Biochemist: A histidine sits in a loop in the middle of an arginine-rich site on our target, an endonuclease from Actinomycetota.

The target is: MAEILARDGAECIWCRRPIDVGLVEATTEHLVPRIKGGPSIIENEVAACRRCNGQRGHVTPAEWIDECERRGWEPNRTAVIAALRRLETAFAERGGMRRIRPYVASQLRRLTKHERKN

The starting two-helix minibinder is: NEEEKLKKIYEVEDRGQAVKKKITKFFEKIVKELEKEGDELLKNAKSEEERKKIEEDVDEKFEEIMEEYDKVLSKLFGKVWEEIDEIEQ

Structure prediction before any mutation:
């Protein structure tokens, strides 16, 4: 947990509520679920509150971000993109994990296609 | 009141998670069977080309299985989100 919070900030990655002050129950979750080949490595773990963990299920990061935005929340899109790119780096450096490569690439395309820069 | 809303929300979440767990276990069994079939074919492979084709076929089937899993979970959690919207209104 502490390493994830130092990396990404002390907030739920989805709803942005502070998780280091005891106001909301905090957990770690796999960004890519284990059944899809999501590895048990810190690059695949994000900090989420109980509410977001309980309501995202195993839907994709992009689908859950869309739902978070529909609710009026400001999900940490930058941190989610960064996590997916770290997984790509892990693929290149460690080998294996080929089953999640199309999934990660698809999610990155969807998340960066909608990103606007001025 | 807010306490009653939160209790109802937790109940919806818990039901969704329980159904997700059952669905996930079902699909994990299918993936395990696919893996066993792939491993057996790889034991008998006689060339690098044969091994690569087997792996590609297994990966393609894995993707098909995961597409169905995604459809089922999207429907499940879409309903969970709708129920939560109703409670919060």
């Amino acid at each position: 947990m502490a390493e994830i919070l130092a990396r990404d900030g002390a907030e739920c990655i989805w709803c942005r509520r502070p998780i280091d002050v005891g106001l909301v129950e905090a957990t770690t979750e796999h960004l890519v679920p284990r059944i899809k080949g999501g590895p048990s490595i810190i690059e695949n773990e994000v900090a989420a509150c109980r509410r977001c963990n309980g309501q995202r299920g195993h839907v994709t990061p992009a689908e859950w971000i869309d739902e978070c935005e529909r609710r009026g929340w400001e999900p940490n899109r930058t941190a989610v993109i960064a996590a997916l790119r770290r997984l790509e780096t892990a693929f290149a450096e460690r080998g294996g994990m080929r089953r999640i490569r199309p999934y990660v690439a698809s999610q990155l395309r969807r998340l960066t296609k909608h990103e606007r820069k001025n | 009141n807010e306490e009653e809303k939160l209790k109802k929300i937790y109940e919806v979440e818990d039901r969704g998670q329980a159904v997700k767990k059952k669905i996930t276990k079902f699909f994990e069994k299918i993936v395990k069977e696919l893996e066993k079939e792939g491993d057996e074919l790889l034991k008998n492979a006689k060339s690098e080309e044969e091994r690569k084709k087997i792996e590609e076929d297994v990966d393609e089937k894995f993707e098909e299985i995961m597409e169905e899993y995604d459809k089922v979970l999207s429907k499940l959690f879409g309903k969970v989100w709708e129920e939560i919207d109703e409670i919060e209104q």

Structural biologist: All structures and binding effects here are computed, judged from a predicted interface rather than measured. Mutations are always in the binder, and the partners they touch belong to the target. Each mutant builds on the best so far, the working design.

Biochemist: Binder Phe27 grazes target Ile35, and Phe77 rests against Gln55 and Gly57. True or false: F27I/F77E weakens predicted binding.

Structural biologist: True, greatly. Ile27 meets Ile35 and Glu77 hydrogen-bonds to His58, but these apparently cannot replace the aromatic packing.

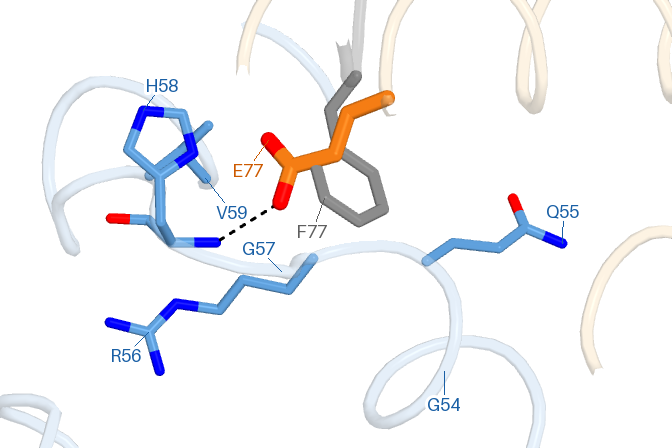
F77E beside target Gly54 through Val59, with the old side chain gray, the new one orange and target residues blue. The close-ups each come from a single predicted structure, whose polar contacts are dashed; the text follows the consensus of the predictions, so the two can differ.

Biochemist: Val58 brushes Arg99, and Ile84 contacts Gln55. Would V58R/I84Q be expected to raise or lower binding?

Structural biologist: Lower it sharply. Arg58 brings positive charge near Arg99, while Gln84 hardly reaches Gln55 or Arg71. Repulsion and lost packing may both contribute.

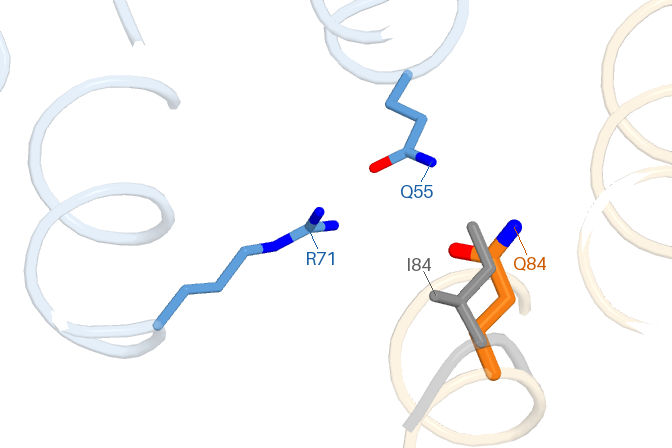
I84Q with target Gln55 and Arg71.

Biochemist: Asp70 forms a salt bridge with Lys36; Asp85 has no steady partner. Rate D70Y/D85T: helps, hurts, or neutral?

Structural biologist: Hurts, in the prediction. Tyr70 touches Thr60 and hydrogen-bonds to Glu63, and Thr85 skims target Arg70, probably poor compensation for the bridge.

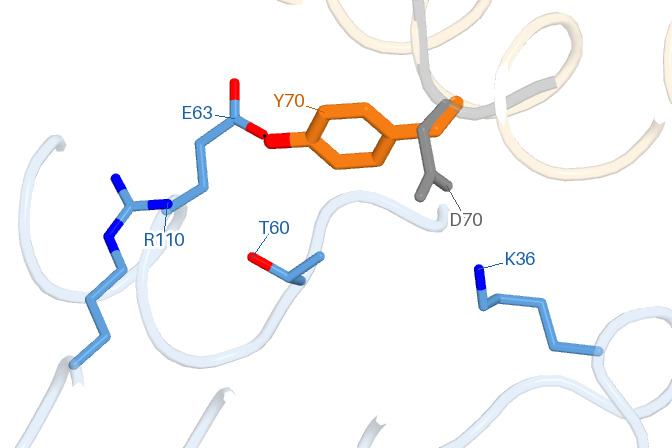
D70Y with target Lys36, Thr60 and Glu63.

Biochemist: Glu35 pairs with Arg99, and Tyr69 leans on target Ile35. How does E35W/Y69I fare?

Structural biologist: Far worse, as modelled. Trp35 lies against Arg99 without balancing its charge, Ile69 scarcely reaches Ile35 or Lys36, and binder Asp14 loses its bridge to Arg50. Any of these could matter.

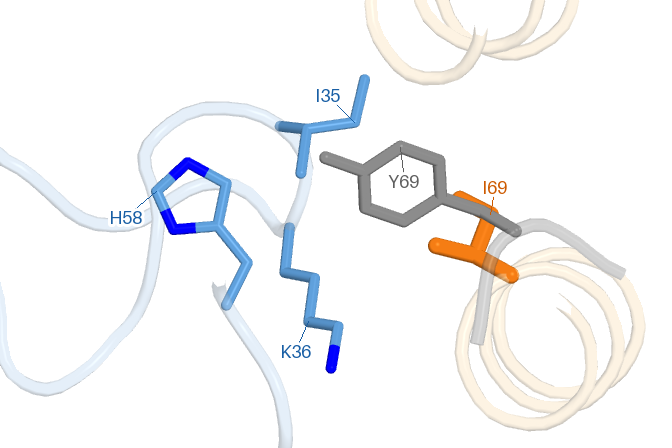
Y69I with target Ile35, Lys36 and His58.

Biochemist: Glu13 bridges to Arg50 and hydrogen-bonds to Gln55; Phe62 contacts Lys36 and Arg99. True or false: E13T/F62W weakens binding.

Structural biologist: False, predicted binding strengthens, and this becomes the working design. Thr13 sits against Gly54, Trp62 keeps both partners, and binder Tyr69 gains His58. The larger ring may cover the long lysine and arginine side chains better, though neither mutation is tested alone.

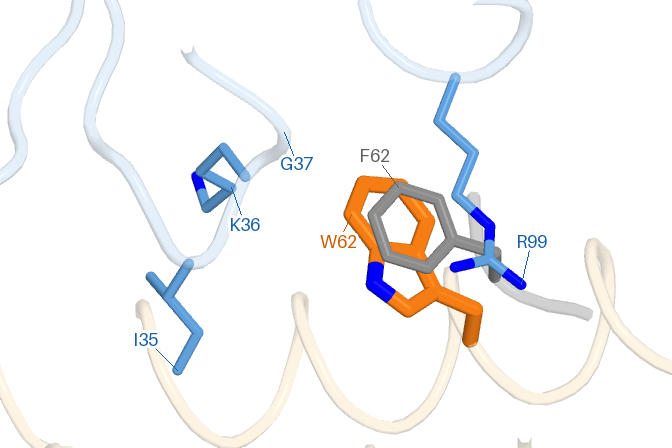
F62W with target Lys36 and Arg99.

Biochemist: Asp14 pairs with Arg50, Lys20 touches His58, and Glu55 grazes Arg98. Trp81 contacts Trp64 and Glu67 and hydrogen-bonds to the Gln55 backbone. Would D14E/K20M/E55Q/W81R raise or lower binding?

Structural biologist: Lower it, the prediction says. Glu14 keeps the bridge, Met20 meets Gly57 and His58, and binder Gln55 meets Arg98. Arg81 pairs with Glu67 but approaches target Arg70 and gives up the Trp64 packing and backbone bond, a plausible cost.

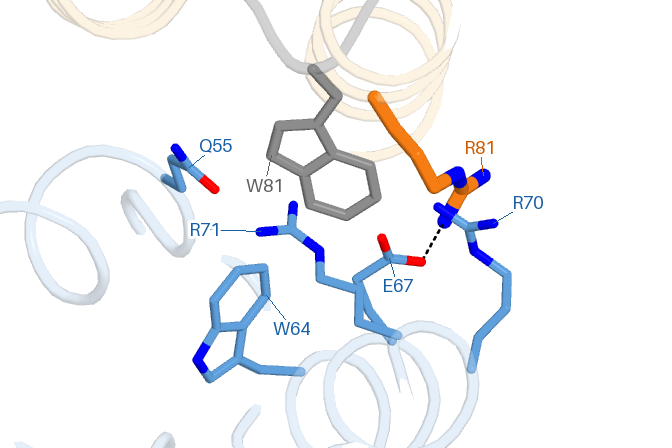
W81R with target Gln55, Trp64, Glu67 and Arg70.

Biochemist: Leu6 touches target Leu23, Glu28 touches Ile35, Glu35 bridges to Arg99, and Gly78 lacks a steady partner. How would you rate L6E/E28Q/E35N/G78R?

Structural biologist: It helps predicted binding, so all four carry forward. Glu6 makes no steady contact, Gln28 keeps Ile35, Asn35 hydrogen-bonds to Arg99, and Arg78 bridges to Glu63. That new pair may outweigh binder Asp14 losing Arg50.

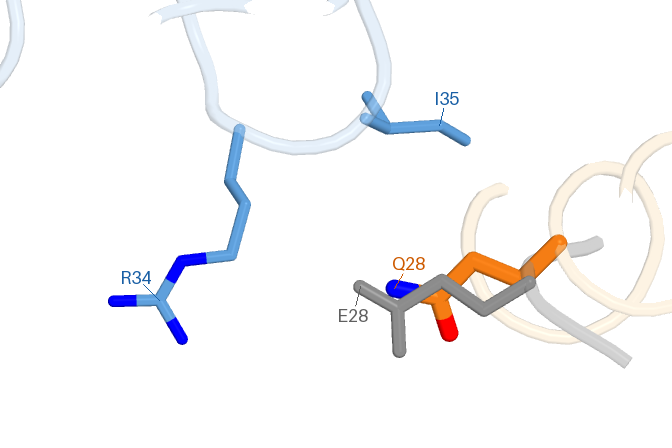
E28Q with target Arg34 and Ile35.

Biochemist: Gln17 hydrogen-bonds to the Gly54 backbone, Glu55 brushes Arg98, and binder Glu48 and Glu67 lack steady partners. How does Q17N/E48A/E55Q/E67D compare?

Structural biologist: About equal in the model, so it isn't kept. Asn17 preserves the bond, and Ala48 and Asp67 remain unengaged. Binder Gln55 settles against Arg98 while Tyr10 leaves Arg50, perhaps an even trade.

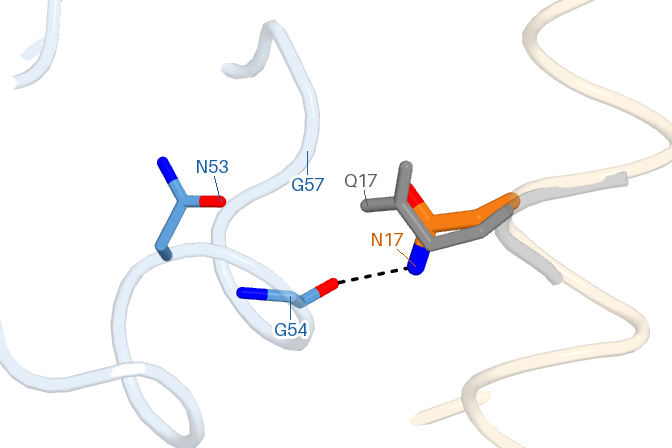
Q17N with target Asn53, Gly54 and Gly57.

Biochemist: Thr13 contacts Gly54 and Gln55, Asn35 bonds to Arg99, Glu49 has no steady partner, and Leu73 touches His58. True or false: T13E/N35D/E49K/L73I weakens binding.

Structural biologist: False; predicted binding hardly shifts, and the working design stands. Glu13 hydrogen-bonds to Gln55, Asp35 bridges to Arg99, Lys49 stays free, and Ile73 adds Val59. Reduced packing against target Gly54 may offset the gains.

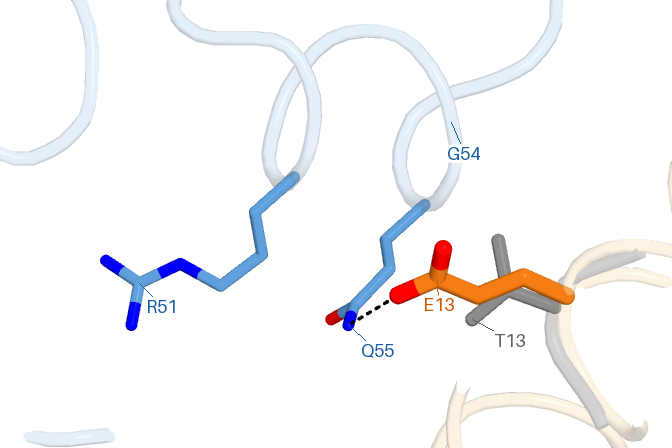
T13E with target Arg51, Gly54 and Gln55.

Biochemist: Phe77 now spans Gln55, Arg56, Gly57 and Val59, while Trp81 covers Val59, Trp64 and Glu67. Should F77N/W81Y raise or lower predicted binding?

Structural biologist: Lower it, most likely. Tyr81 retains most of tryptophan's contacts, including the backbone bond, but Asn77 only skims Gln55 and Val59, and several first-helix contacts rearrange. I suspect the missing phenyl ring.

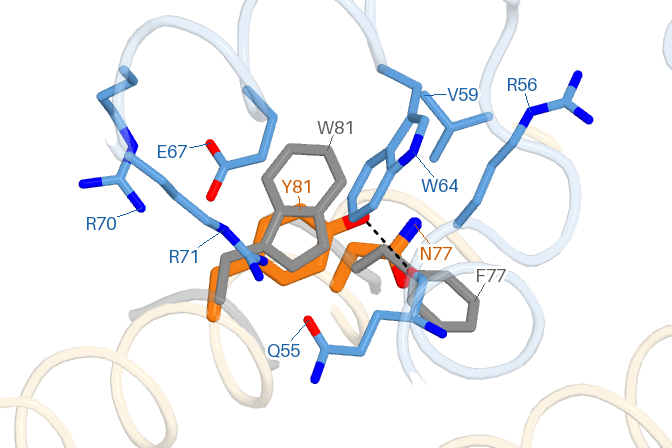
W81Y and F77N with target Gln55, Val59, Trp64 and Glu67.

Biochemist: Asp59 bridges to Arg98 and Arg99, and Phe77 covers that same stretch around Gly57. Does D59E/F77P help, hurt, or neither?

Structural biologist: It hurts badly in the prediction. The binder cannot be placed reliably, so there are no contacts to interpret. Proline may distort the second helix.

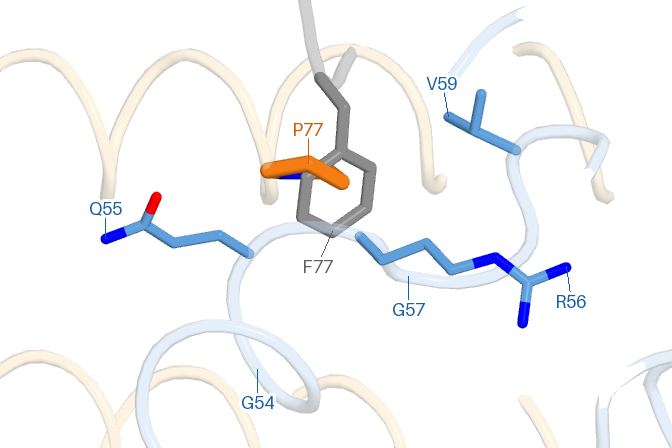
F77P with target Gln55, Arg56, Gly57 and Val59.

Biochemist: Leu73 rests on His58, and Ser74 hydrogen-bonds to Glu63. How does L73T/S74Y fare?

Structural biologist: About equally, as computed, and it isn't adopted. Thr73 grazes His58 and Val59, Tyr74 lies against Glu63, and binder Arg78 loses its bridge. The new packing may compensate.

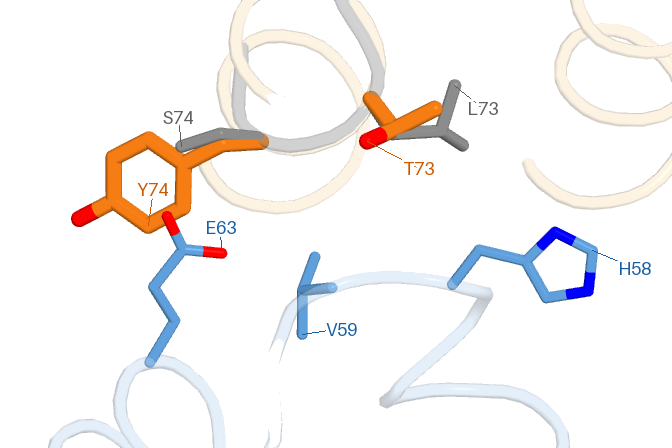
S74Y and L73T with target His58, Val59 and Glu63.

Biochemist: Lys20 contacts Gly57 and His58, Gln28 contacts Ile35, Glu55 skims Arg98, and Arg78 pairs with Glu63. True or false: K20V/Q28S/E55R/R78Y weakens predicted binding.

Structural biologist: True. Val20 keeps only His58, Ser28 and Arg55 hardly reach their partners, and Tyr78 replaces the bridge with packing and a hydrogen bond. The shorter side chains at 20 and 28 probably leave the target loops less covered.

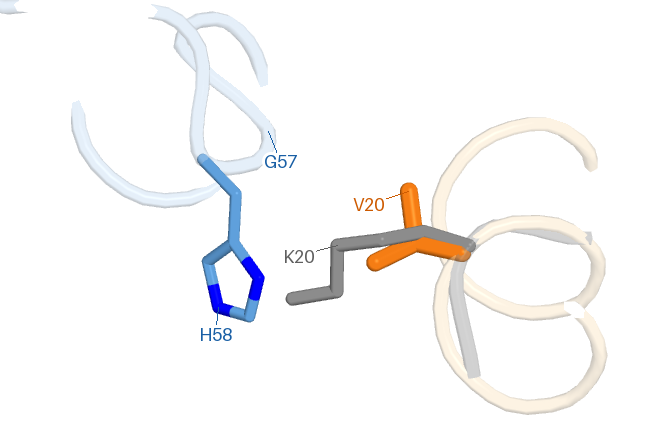
K20V with target Gly57 and His58.

Biochemist: Lys20 and Phe77 both touch Gly57 and its neighbors, Asp70 pairs with Lys36, and Ser74 bonds to Glu63. Would K20I/D70E/S74P/F77L raise or lower binding?

Structural biologist: A large drop is predicted. Glu70 keeps the bridge, but Ile20 merely brushes His58, Pro74 loses the hydrogen bond, and Leu77 misses Gln55. A proline within the helix could compound the thinner packing.

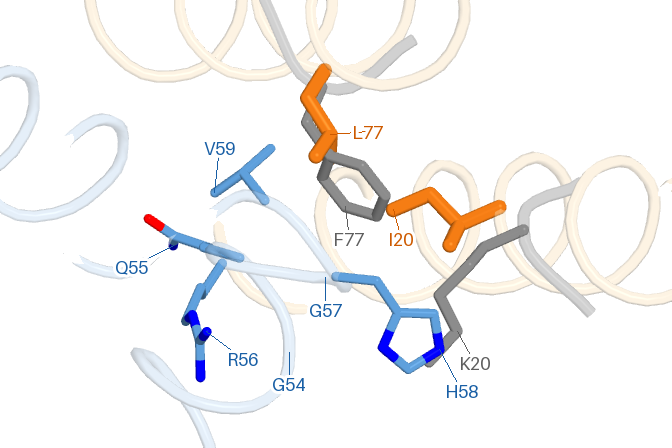
F77L and K20I with target Gly54 through Val59.

Biochemist: Lys20 lies along Gly57 and His58, and Leu73 also meets His58. Rate K20Q/L73I.

Structural biologist: It helps, by the prediction, and becomes the working design. Gln20 keeps both partners and hydrogen-bonds to the His58 backbone, while Ile73 adds Val59. Together they seem to fit this loop more closely.

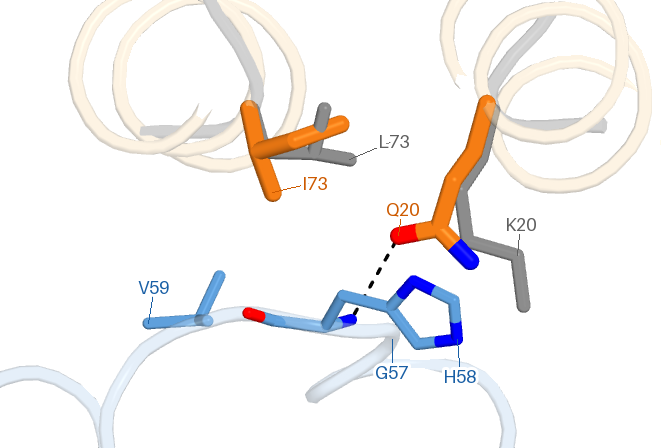
K20Q and L73I with target Gly57, His58 and Val59.

Biochemist: Gln20 holds that backbone, Phe27 grazes Ile35, Gln28 rests on it, and Ser74 bonds to Glu63. How does Q20Y/F27D/Q28R/S74E fare?

Structural biologist: Far worse, as modelled. Tyr20 loses the backbone bond and Glu74 faces the like-charged Glu63, both plausible penalties. Arg28 retains Ile35 and Asp27 still only grazes it, though aspartate might also destabilize the binder's fold.

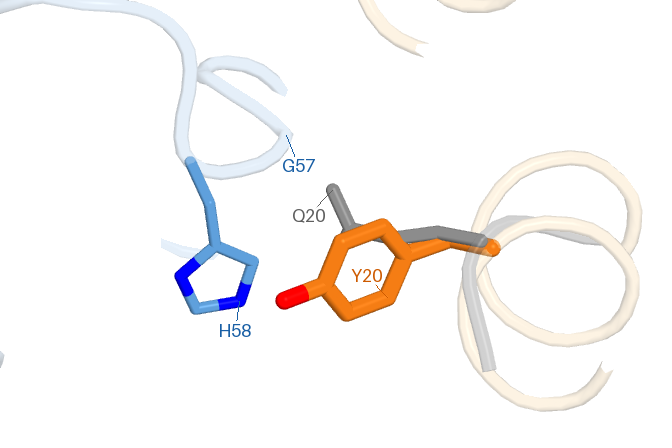
Q20Y with target Gly57 and His58.

Biochemist: Binder Glu55 brushes Arg98, and Ile84 contacts target Gln55. True or false: E55Y/I84D weakens binding.

Structural biologist: False; predicted binding is about unchanged, so neither is kept. Tyr55 remains peripheral, while Asp84 bridges to Arg51 and Arg71 and hydrogen-bonds to Gln55. The contacts don't explain the lack of gain.

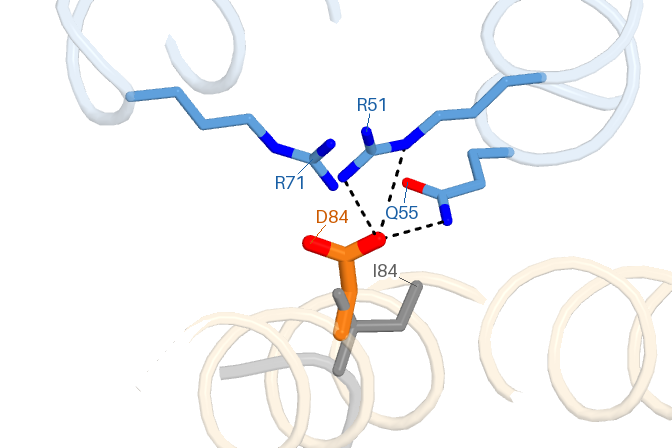
I84D with target Arg51, Gln55 and Arg71.

Biochemist: Asp59 pairs with Arg98 and Arg99, and Asp85 now pairs with target Arg70. Would D59Q/D85N be expected to raise or lower binding?

Structural biologist: Neither, most likely, and the working design stays. Gln59 hydrogen-bonds to the Arg99 backbone, and Asn85 scarcely reaches Arg70. The lost bridges may be worth little in competition with water.

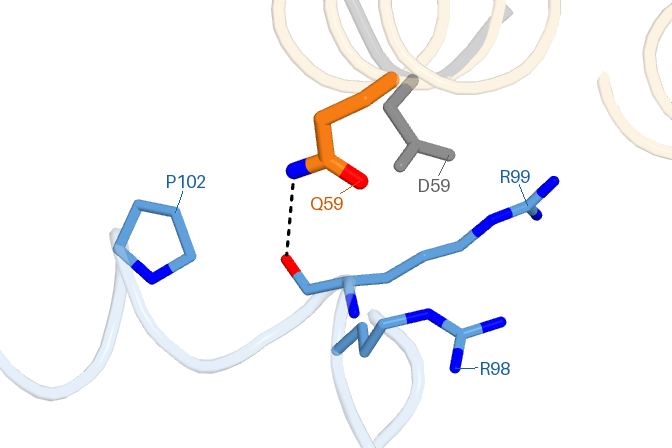
D59Q with target Arg98, Arg99 and Pro102.

Biochemist: Which design is best overall?

Structural biologist: The one carrying L6E/E13T/K20Q/E28Q/E35N/F62W/L73I/G78R. It is predicted to bind far better than the start, with a confidently modelled interface.

Its sequence is: NEEEKEKKIYEVTDRGQAVQKKITKFFQKIVKELNKEGDELLKNAKSEEERKKIEEDVDEKWEEIMEEYDKVISKLFRKVWEEIDEIEQ

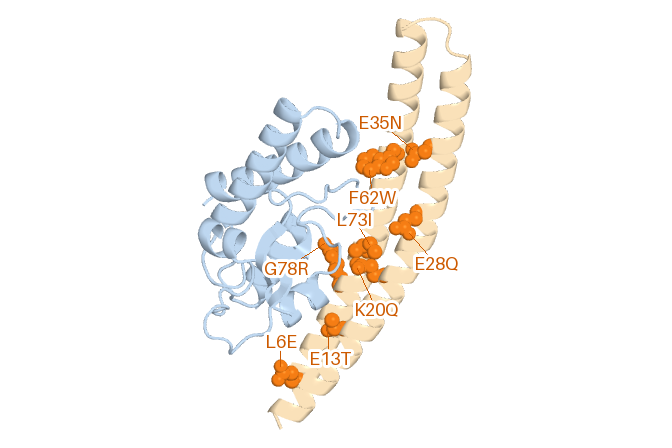
The final complex, with the target pale blue, the binder pale orange and side chains that differ from the start as orange spheres.

Biochemist: So what does this target want from a binder?

Structural biologist: The predictions favor close packing around two target loops, though mutations always come in groups, so individual roles are inferred. Around target His58 and the adjoining helices, they favor aromatic Phe77 and Trp81, aliphatic Ile73, and amides at binder positions 17 and 20 that hydrogen-bond to the backbone. Around target Ile35 and Lys36, they favor bulky Trp62, Met66 and Tyr69, with an acid at binder position 70. Binder Ser74 and Arg78 suit target Glu63, although gaining or losing salt bridges often changes little.

They disfavor replacing the rings at 77 and 81, shrinking Tyr69, putting proline in the second helix, and placing like charges beside target Arg99, Arg70 or Glu63.